# A nanobody against an insect glycolipid transfer protein domain

The binder covers a mostly helical surface of a glycolipid transfer protein domain-containing protein from Neoptera. Aliphatic and aromatic side chains line this surface, with charged residues and short loops alongside. All structures and outcomes here are model predictions, untested by experiment.

Target sequence: MGSIFSFVASDLKDKIGILEELQKADSTGNFSTFKKMVNYERDNGLLNKQGYVSGSRTLLRLHRGLDFIRLFLKQIEELKAEEKTVKACQDAYNCTLAKYHGWLIRKSAVLAMHALPTREALLIKVCGSHEEIERGVQVLPKMLEVTAEAYKRTDDLYTTCDLHGLP

Starting nanobody: QVQLVESGGGLVQAGGSLRLSCAASGFTYNLYVLAWYRQAPGKEREWVAAIYRIGGSTRYADSVKGRFTISRDNAKNTVYLQMNSLKPEDTAVYYCNVTAAFFLDEDYDYWGQGTQVTVSA

In silico complex, binder last:
């Protein structure tokens, strides 16, 4: 599936892998929490070091991605099973990630979203089977609550450190 | 490493045609757009045409609509600009461009070296 769903999943996997590699290589505990990682990288000149993939820059992109995902899922909650998810995705994108893209990439992203299926078909892919959809929908409000808390804590960290503008 | 190599420029009389090519390689971004820009002496670089990877949609600047056609050969990773009914005001250096991103990242622009197109009266 060459849709935006597969692009998001691939980007998430790659970025999570970067953070996991940094934590795995860390013998001193500097990467044991996001706050420690951010402080360590800032204090040691690692935020912009050539040849080094900063965990702080990676986490910022995951943080922005979480904003998009949460808004998309909120809109999915309100769709009927047979309704297409394209508009919900486009709306979520325009409210969150579009500002980091120029007009050509925004158009390319919108074109990629046209391949998105109905709510039911999307949830089958996410939940694994048609039978798991009801369970998935039932846990979604709690997942949104938990991720809102995670989002706020990460957002507060980057605000306190004045790092929302990391390239 | 992303590389863009243009070819096909030259001198042509007004009303003539040229076909520009751009060989593109070395990128694996999930979102990208192939485009042509041009820059005339003393002027700012301006967008000419774009072709989207997904769906193959094309877009053109008003000044070239109906005269220029952008196309892509996916097998060769090559983008083309067919320029017909050329006018002296089309004289410029033409640049191949890729604008690319991973969905969660900001855009990157990649540029070729440019190829000169000169249209004589």
């Amino acid at each position: 599936m060459g849709s935006i769903f597969s692009f998001v999943a691939s980007d998430l996997k790659d970025k999570i892998g970067i953070l996991e590699e940094l934590q795995k290589a860390d013998s001193t505990g500097n990467f044991s929490t996001f706050k420690k990682m951010v402080n360590y990288e800032r204090d040691n000149g690692l935020l912009n070091k050539q040849g080094y993939v900063s965990g702080s820059r990676t986490l910022l992109r995951l943080h922005r991605g979480l904003d998009f995902i949460r808004l998309f899922l909120k809109q999915i909650e309100e769709l009927k099973a047979e309704e297409k998810t394209v508009k919900a995705c486009q709306d979520a994108y325009n409210c969150t990630l579009a500002k980091y893209h120029g007009w050509l990439i925004r158009k390319s992203a919108v074109l990629a979203m046209h391949a998105l299926p109905t709510r039911e078909a999307l949830l089958i892919k996410v939940c694994g089977s048609h039978e798991e959809i009801e369970r998935g929908v039932q846990v979604l409000p709690k997942m949104l609550e938990v991720t809102a808390e995670a989002y706020k804590r990460t957002d507060d960290l980057y605000t306190t450190c004045d790092l929302h503008g990391l390239p | 490493q992303v590389q863009l190599v243009e070819s096909g420029g030259g001198l042509v009389q007004a009303g003539g045609s040229l076909r520009l090519s751009c060989a593109a390689s070395g990128f694996t971004y999930n979102l990208y757009v192939l485009a042509w820009y041009r820059q005339a002496p003393g002027k700012e670089r301006e967008w000419v045409a774009a072709i989207y990877r997904i769906g193959g949609s094309t877009r053109y600047a008003d000044s070239v609509k109906g005269r220029f056609t952008i196309s892509r050969d996916n097998a060769k990773n090559t983008v083309y600009l067919q320029m017909n009914s050329l006018k002296p005001e089309d004289t410029a250096v033409y640049y191949c461009n890729v604008t690319a991103a991973f969905f969660l990242d900001e855009d990157y622009d990649y540029w070729g070296q440019g190829t000169q197109v000169t249209v004589s009266a």

Numbering runs sequentially along each chain rather than following an antibody scheme. Every change is to the binder and is made on the running best, initially the starting design.

## CDR1 and its CDR3 neighbours

Trial 1 compares Asn30 to His with the running best, and the computed outcome is flat for binding. This CDR1 residue still rests against target Phe7 but gives up its hydrogen bond to target Asp11, which suggests that bond contributes little. Asn30 stays.

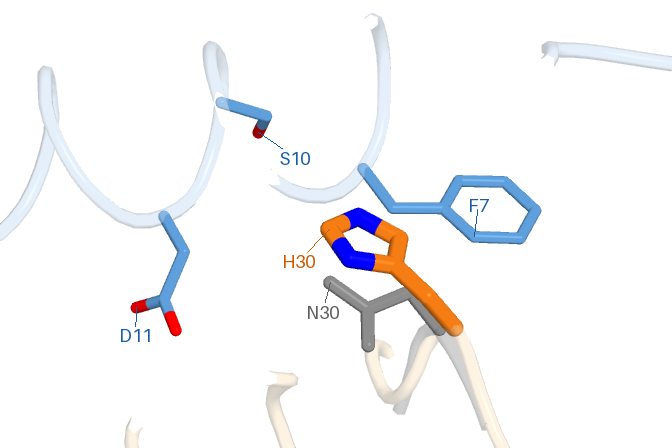
Asn30 to His near target Phe7, Ser10 and Asp11, with the old side chain gray, the new one orange and target residues blue. Dashes in these pictures mark polar contacts in a single prediction; only those that persist from model to model count as bonds in the text.

Trial 2 checks Ala100 to Ser in CDR3, and in silico it looks like a downgrade. Either side chain only grazes target Ile105, and binder Leu104 adds a contact with target Arg61. The contacts do not explain the loss. Ala100 stays.

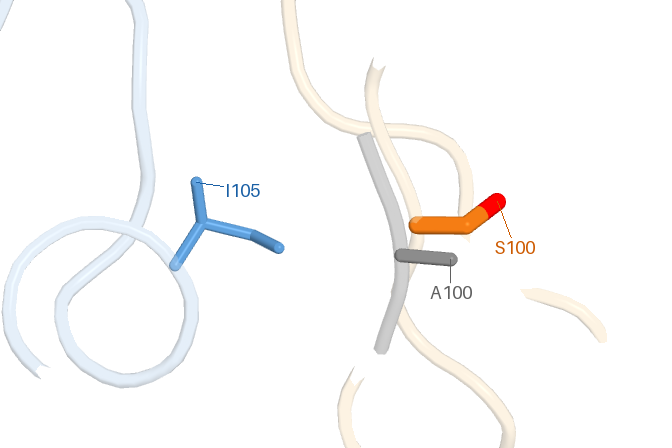
Ala100 to Ser beside target Ile105.

In trial 3, owing to Leu31 to Phe, the complex is predicted to weaken. Leucine lies against target Phe7, Ile105 and Ala109, while the ring trades Ile105 for target Ile4. A branched side chain may fit this patch better than a flat one, and Leu31 stays.

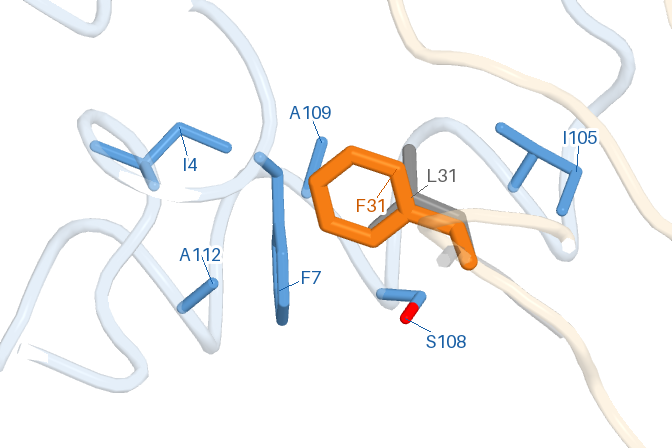
Leu31 to Phe among target Ile4, Phe7, Ile105 and Ala109.

Trial 4 combines Val33 to Tyr, Ala100 to Leu and Leu104 to Trp, and its predicted binding falls far below the running best. No reliable pose emerges. Previously, Val33 meets target Leu104, and the binder's own Leu104 sits against target Asp11, Leu12 and Lys15. All three replacements are larger, so crowding is plausible, but none can be singled out. None is kept.

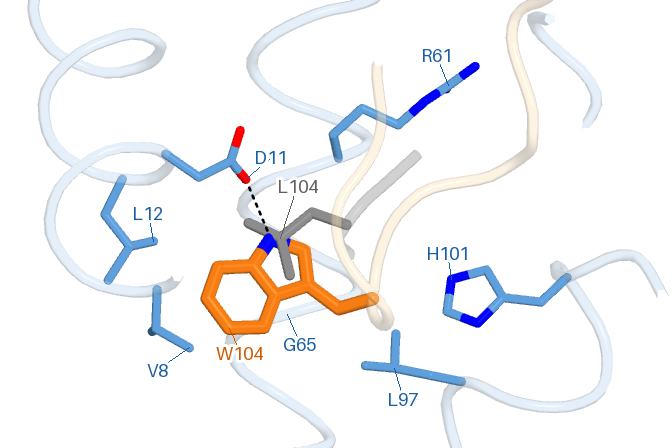
Binder Leu104 to Trp among target Val8, Asp11, Leu12, Arg61 and Leu97.

## CDR2 and the adjoining loops

The trial 5 variant, Arg53 to Ala, is predicted to enhance affinity. The CDR2 arginine only brushes target Phe7, and alanine makes no lasting contact. Elsewhere, Leu31 gains target Ser108 and framework Trp47 loses target Trp103. Removing a long, charged side chain with no partner may let the loops settle, though the contacts offer no clear cause. This becomes the running best.

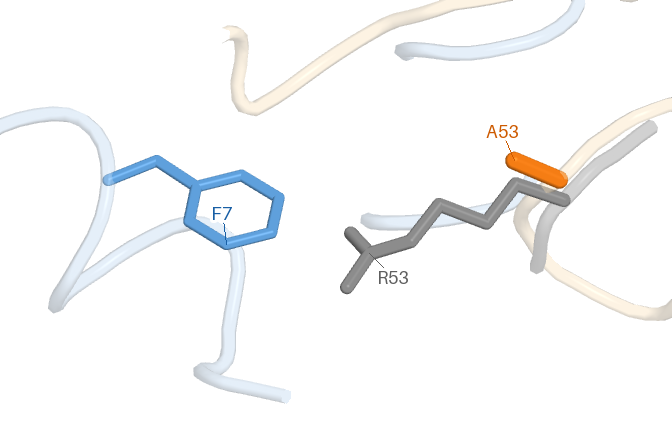
Arg53 to Ala near target Phe7.

Once Val33 to Ile, Ile54 to Gln and Asp107 to Ser are introduced in trial 6, the modelled interaction weakens sharply, with no dependable pose. Ile54 normally covers target Phe7, Leu111 and Ala112, a nonpolar patch that may suit glutamine poorly. The other changes could also contribute, and the set is dropped.

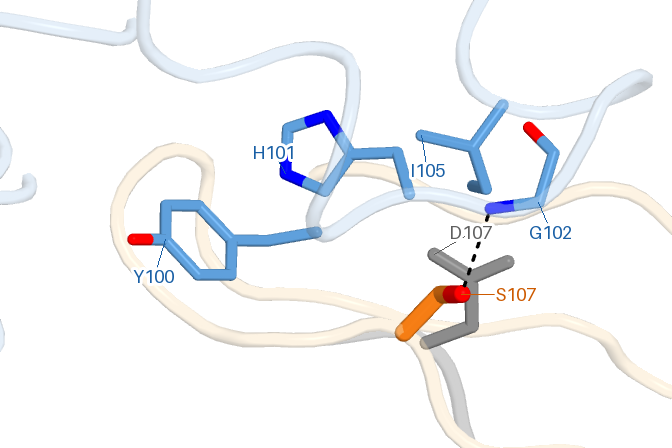
Asp107 to Ser near target Tyr100, His101, Gly102 and Ile105.

Trial 7 compares Tyr52 to Phe, Gly55 to Asn and Leu104 to Phe with the running best, and the computed outcome is positive for binding. Binder Phe104 retains the leucine's contacts and its backbone hydrogen bond to target Asp11, while extending to target Val8, Arg61, Leu62, Gly65 and Leu97. Phe52 adds target Ser108, Asn55 grazes target Leu111, and Trp47 regains target Trp103. Fuller occupation of the pocket by Phe104 is a likely explanation, but no change is isolated. All three carry forward.

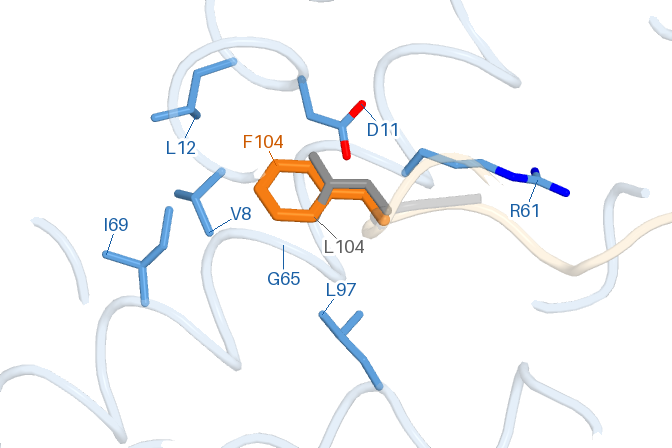
Binder Leu104 to Phe among target Val8, Asp11, Leu12, Arg61, Gly65 and Leu97.

Trial 8 checks Ile54 to Val, which in silico looks like a wash. The shorter side chain loses target Phe7 but holds target Leu111 and Ala112, apparently enough nonpolar contact for this position. Ile54 stays.

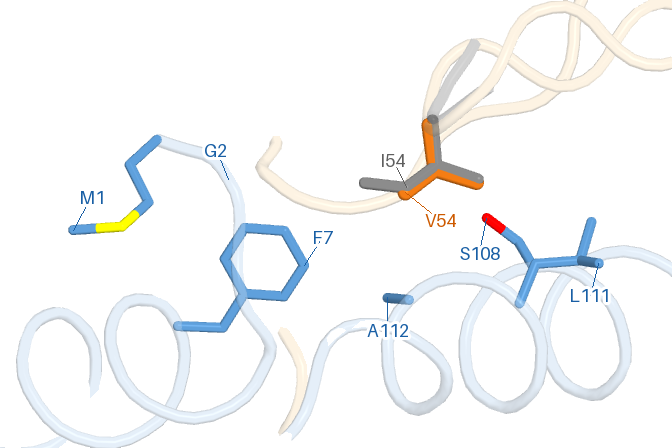
Ile54 to Val near target Phe7, Leu111 and Ala112.

In trial 9, owing to the combination of Leu31 to Met, Asn55 to Leu and Asp105 to Trp, the predicted complex weakens severely. The model cannot place the binder with confidence. Tryptophan cannot reproduce the salt bridge from Asp105 to target Lys15, which makes it a suspect, although the effects are not separable. The set is dropped.

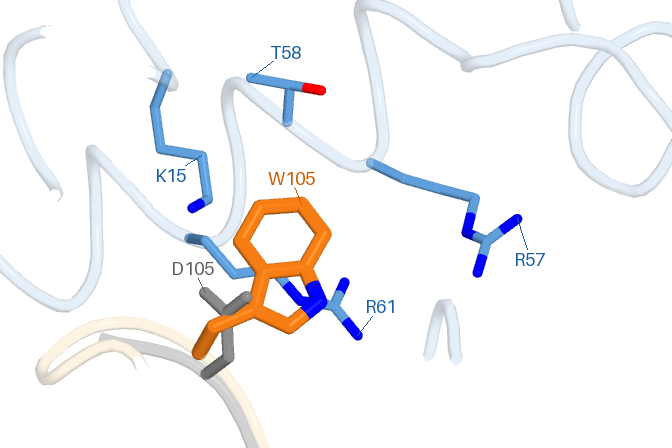
Asp105 to Trp near target Lys15, Arg57, Thr58 and Arg61.

## CDR3 and the CDR1 flank

Trial 10 combines Tyr32 to Met, Phe104 to Glu and Glu106 to Lys, and its predicted binding greatly underperforms the running best. Glu104 forms salt bridges with target Lys15 and Arg61 but abandons the nonpolar pocket. Lys106 loses the bridges to target Arg61 and Arg64 and brings positive charge toward them. The pose shifts, with Met32 reaching target Phe7 and Ser108 as Leu31 leaves them. New ion pairs seem unable to offset the combined losses, and none of the changes is kept.

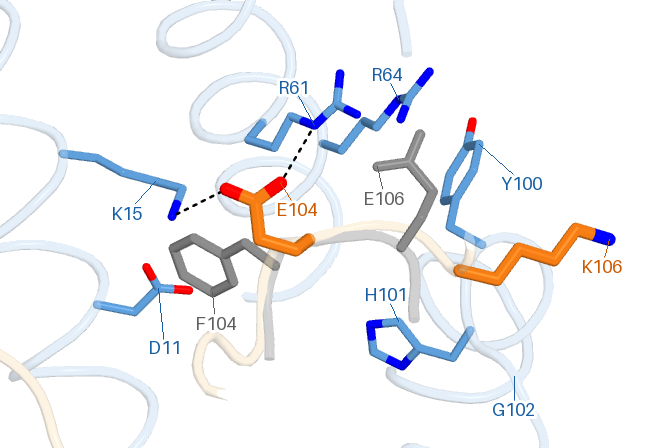
Phe104 to Glu and Glu106 to Lys near target Asp11, Lys15, Arg61, Arg64 and Tyr100.

The trial 11 variant, Phe103 to Tyr, is predicted to lower affinity steeply. Phenylalanine nestles among target Ile4, Val8, Phe68, Tyr93, Leu97 and Met113. Tyrosine retains only Ile4 of these, touches target Ala109 instead, and loses the backbone hydrogen bond to target Asp11. The pocket probably has neither room nor a partner for the added hydroxyl. Phe103 stays.

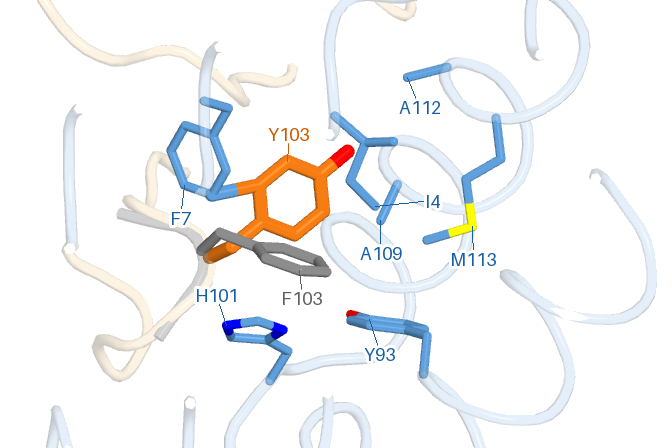
Phe103 to Tyr among target Ile4, Phe7, Tyr93, His101, Ala109 and Met113.

Once Leu31 to Asn is introduced in trial 12, the modelled interaction weakens greatly. Asparagine keeps target Phe7 and hydrogen-bonds to target Ser108, but releases target Ile105 and Ala109. Phenylalanine here also loses Ile105, so both the shape and the nonpolar character of leucine appear to matter. Leu31 stays.

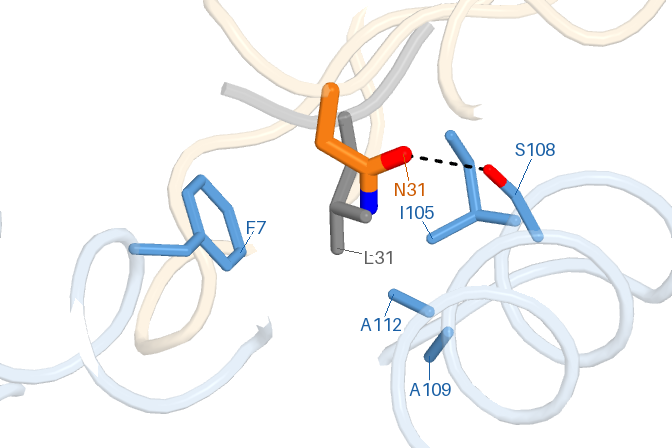
Leu31 to Asn among target Phe7, Ile105, Ser108 and Ala109.

Trial 13 compares Tyr32 to Phe, Phe52 to Ile and Asp107 to Ser with the running best, and the computed outcome is negative for binding. Position 32 remains at the margin, and Ser107 adds a backbone hydrogen bond with target Tyr100. Ile52 loses target Leu104 and Lys107, perhaps because it lacks the ring's reach. This trial alone cannot assign the loss, and the set is dropped.

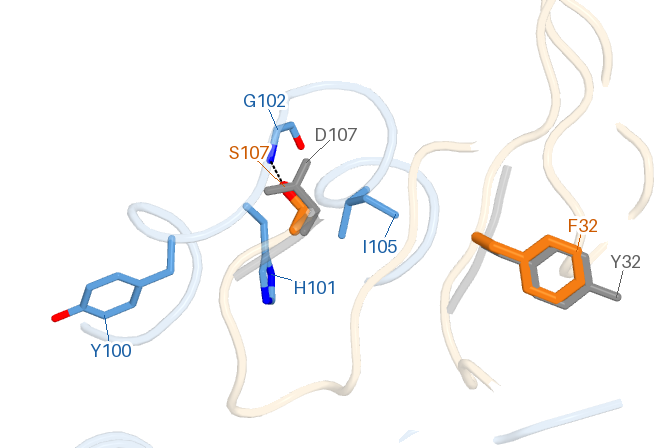
Asp107 to Ser and Tyr32 to Phe, with target Tyr100, His101, Gly102 and Ile105.

## The CDR3 loop and its polar rim

Trial 14 checks Asp105 to Val, and in silico it looks like a major downgrade. Valine preserves the contact with target Arg61 and the backbone hydrogen bond to target His101, but the salt bridge to target Lys15 disappears. That charge pairing is probably important, and Asp105 stays.

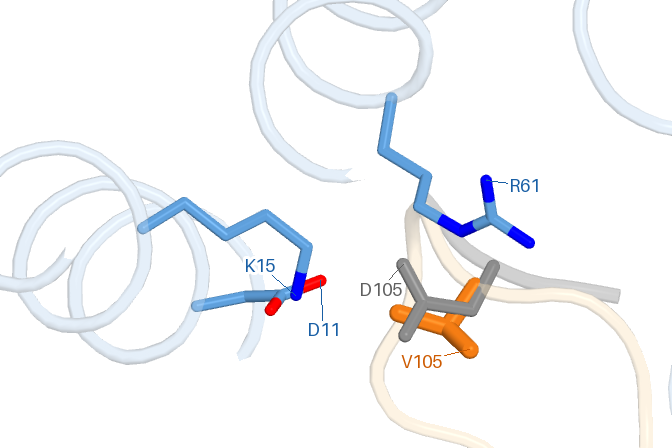
Asp105 to Val near target Asp11, Lys15 and Arg61.

In trial 15, with Ile54 to Val, Phe103 to Leu and Glu106 to Pro, the complex is predicted to hold about as well as before. Val54 again loses target Phe7. Leu103 makes fewer pocket contacts but retains target Ile4, Tyr93 and Leu97 and its backbone hydrogen bonds. Pro106 gives up the salt bridges to target Arg61 and Arg64 and touches target Pro167. Binder Asp105 and Tyr108 now engage that Arg61, which may compensate. The running best is unchanged.

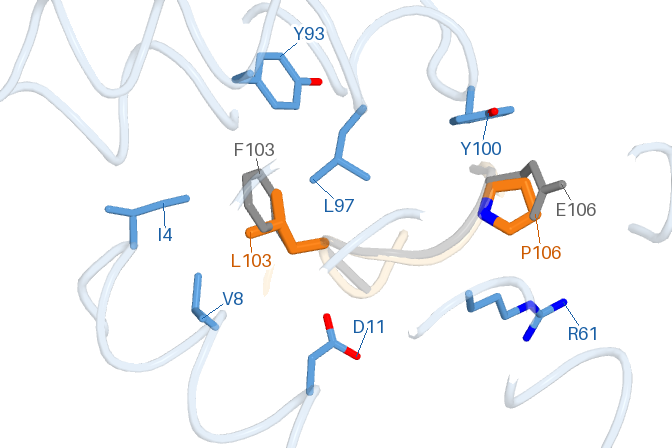
Phe103 to Leu and Glu106 to Pro near target Ile4, Arg61, Tyr93, Leu97 and Tyr100.

Trial 16 makes Asp105 to Ile, and its predicted binding falls far short of the running best. No trustworthy pose is available to inspect. Like valine and tryptophan, isoleucine offers no negative charge to target Lys15, consistent with a need for an acid here. Asp105 stays.

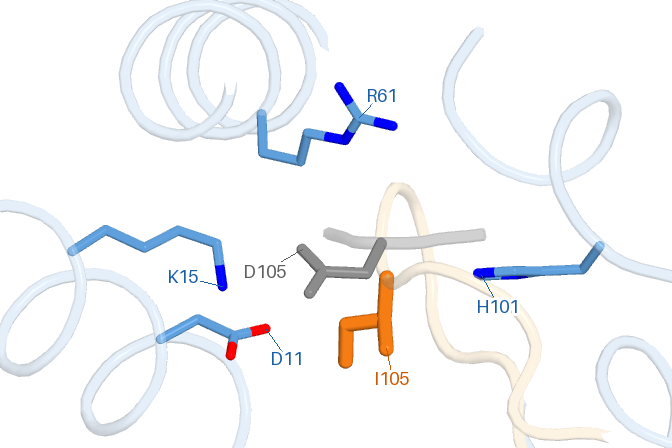
Asp105 to Ile, laid onto the earlier design's pose, near target Asp11, Lys15, Arg61 and His101.

The trial 17 variant, Asp107 to Ser, is predicted to enhance affinity. Serine preserves the contacts with target His101 and Ile105 and the hydrogen bond to the backbone of target Gly102, and adds a backbone-to-backbone bond with target Tyr100. Binder Ala50 and Thr99 also reach target Leu104, although Ala101 and Phe103 shed some packing. A small, neutral side chain may sit more easily against this target loop. The losses in trials 6 and 13 therefore probably come from the accompanying changes. This becomes the running best.

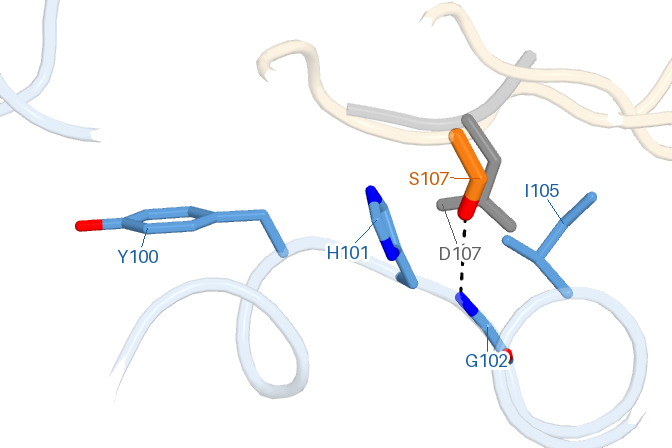
Asp107 to Ser beside target Tyr100, His101, Gly102 and Ile105.

Once Thr99 to Val is introduced in trial 18, the modelled interaction weakens. Valine holds target Ile105 but loses target Leu104, while binder Leu31 and Phe104 lose target Ser108 and Leu62, respectively. The two side chains are similar in shape, so threonine's hydroxyl may help position the loop. Thr99 stays.

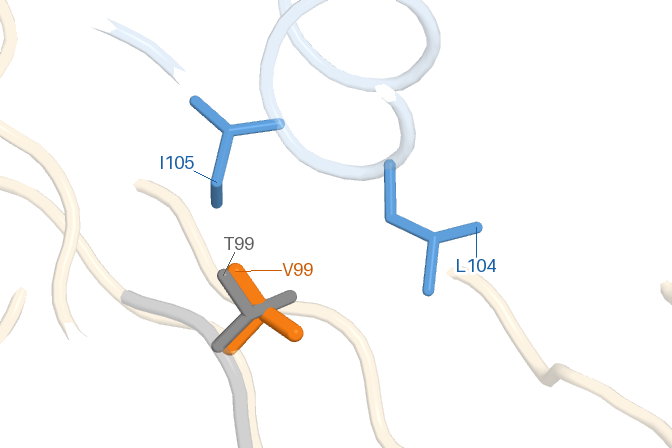
Thr99 to Val beside target Leu104 and Ile105.

## The whole interface

The overall best is the trial 17 design, carrying Tyr52 to Phe, Arg53 to Ala, Gly55 to Asn, Leu104 to Phe and Asp107 to Ser. Its interface is modelled with confidence, and its predicted binding is far better than that of the starting design.

Final nanobody: QVQLVESGGGLVQAGGSLRLSCAASGFTYNLYVLAWYRQAPGKEREWVAAIFAINGSTRYADSVKGRFTISRDNAKNTVYLQMNSLKPEDTAVYYCNVTAAFFFDESYDYWGQGTQVTVSA

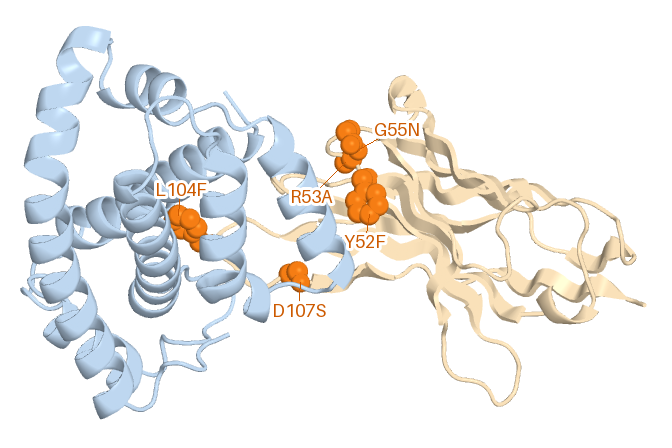
The final complex, with the target pale blue, the binder pale orange and side chains that differ from the start as orange spheres.

The predictions favor a CDR3 that places nonpolar side chains at binder positions 103 and 104, in the pocket around target Val8 and Leu97, with backbone hydrogen bonds to target Asp11 and His101. Phenylalanine suits both positions, and leucine at 103 is tolerated in one combination. Next to them, the binder does best with Asp105 facing target Lys15, Ser107 against the target loop, and Thr99. Glu106 pairs with target arginines but appears replaceable when other residues engage Arg61.

In the other binder loops, the predictions favor leucine at 31, probably an aromatic ring at 52, alanine over arginine at 53, and isoleucine or valine at 54. They count against a hydroxyl on the ring at 103, a nonpolar residue at 105, asparagine or phenylalanine at 31, and serine at 100. Less certainly, they also disfavor charge at 104 and positive charge at 106.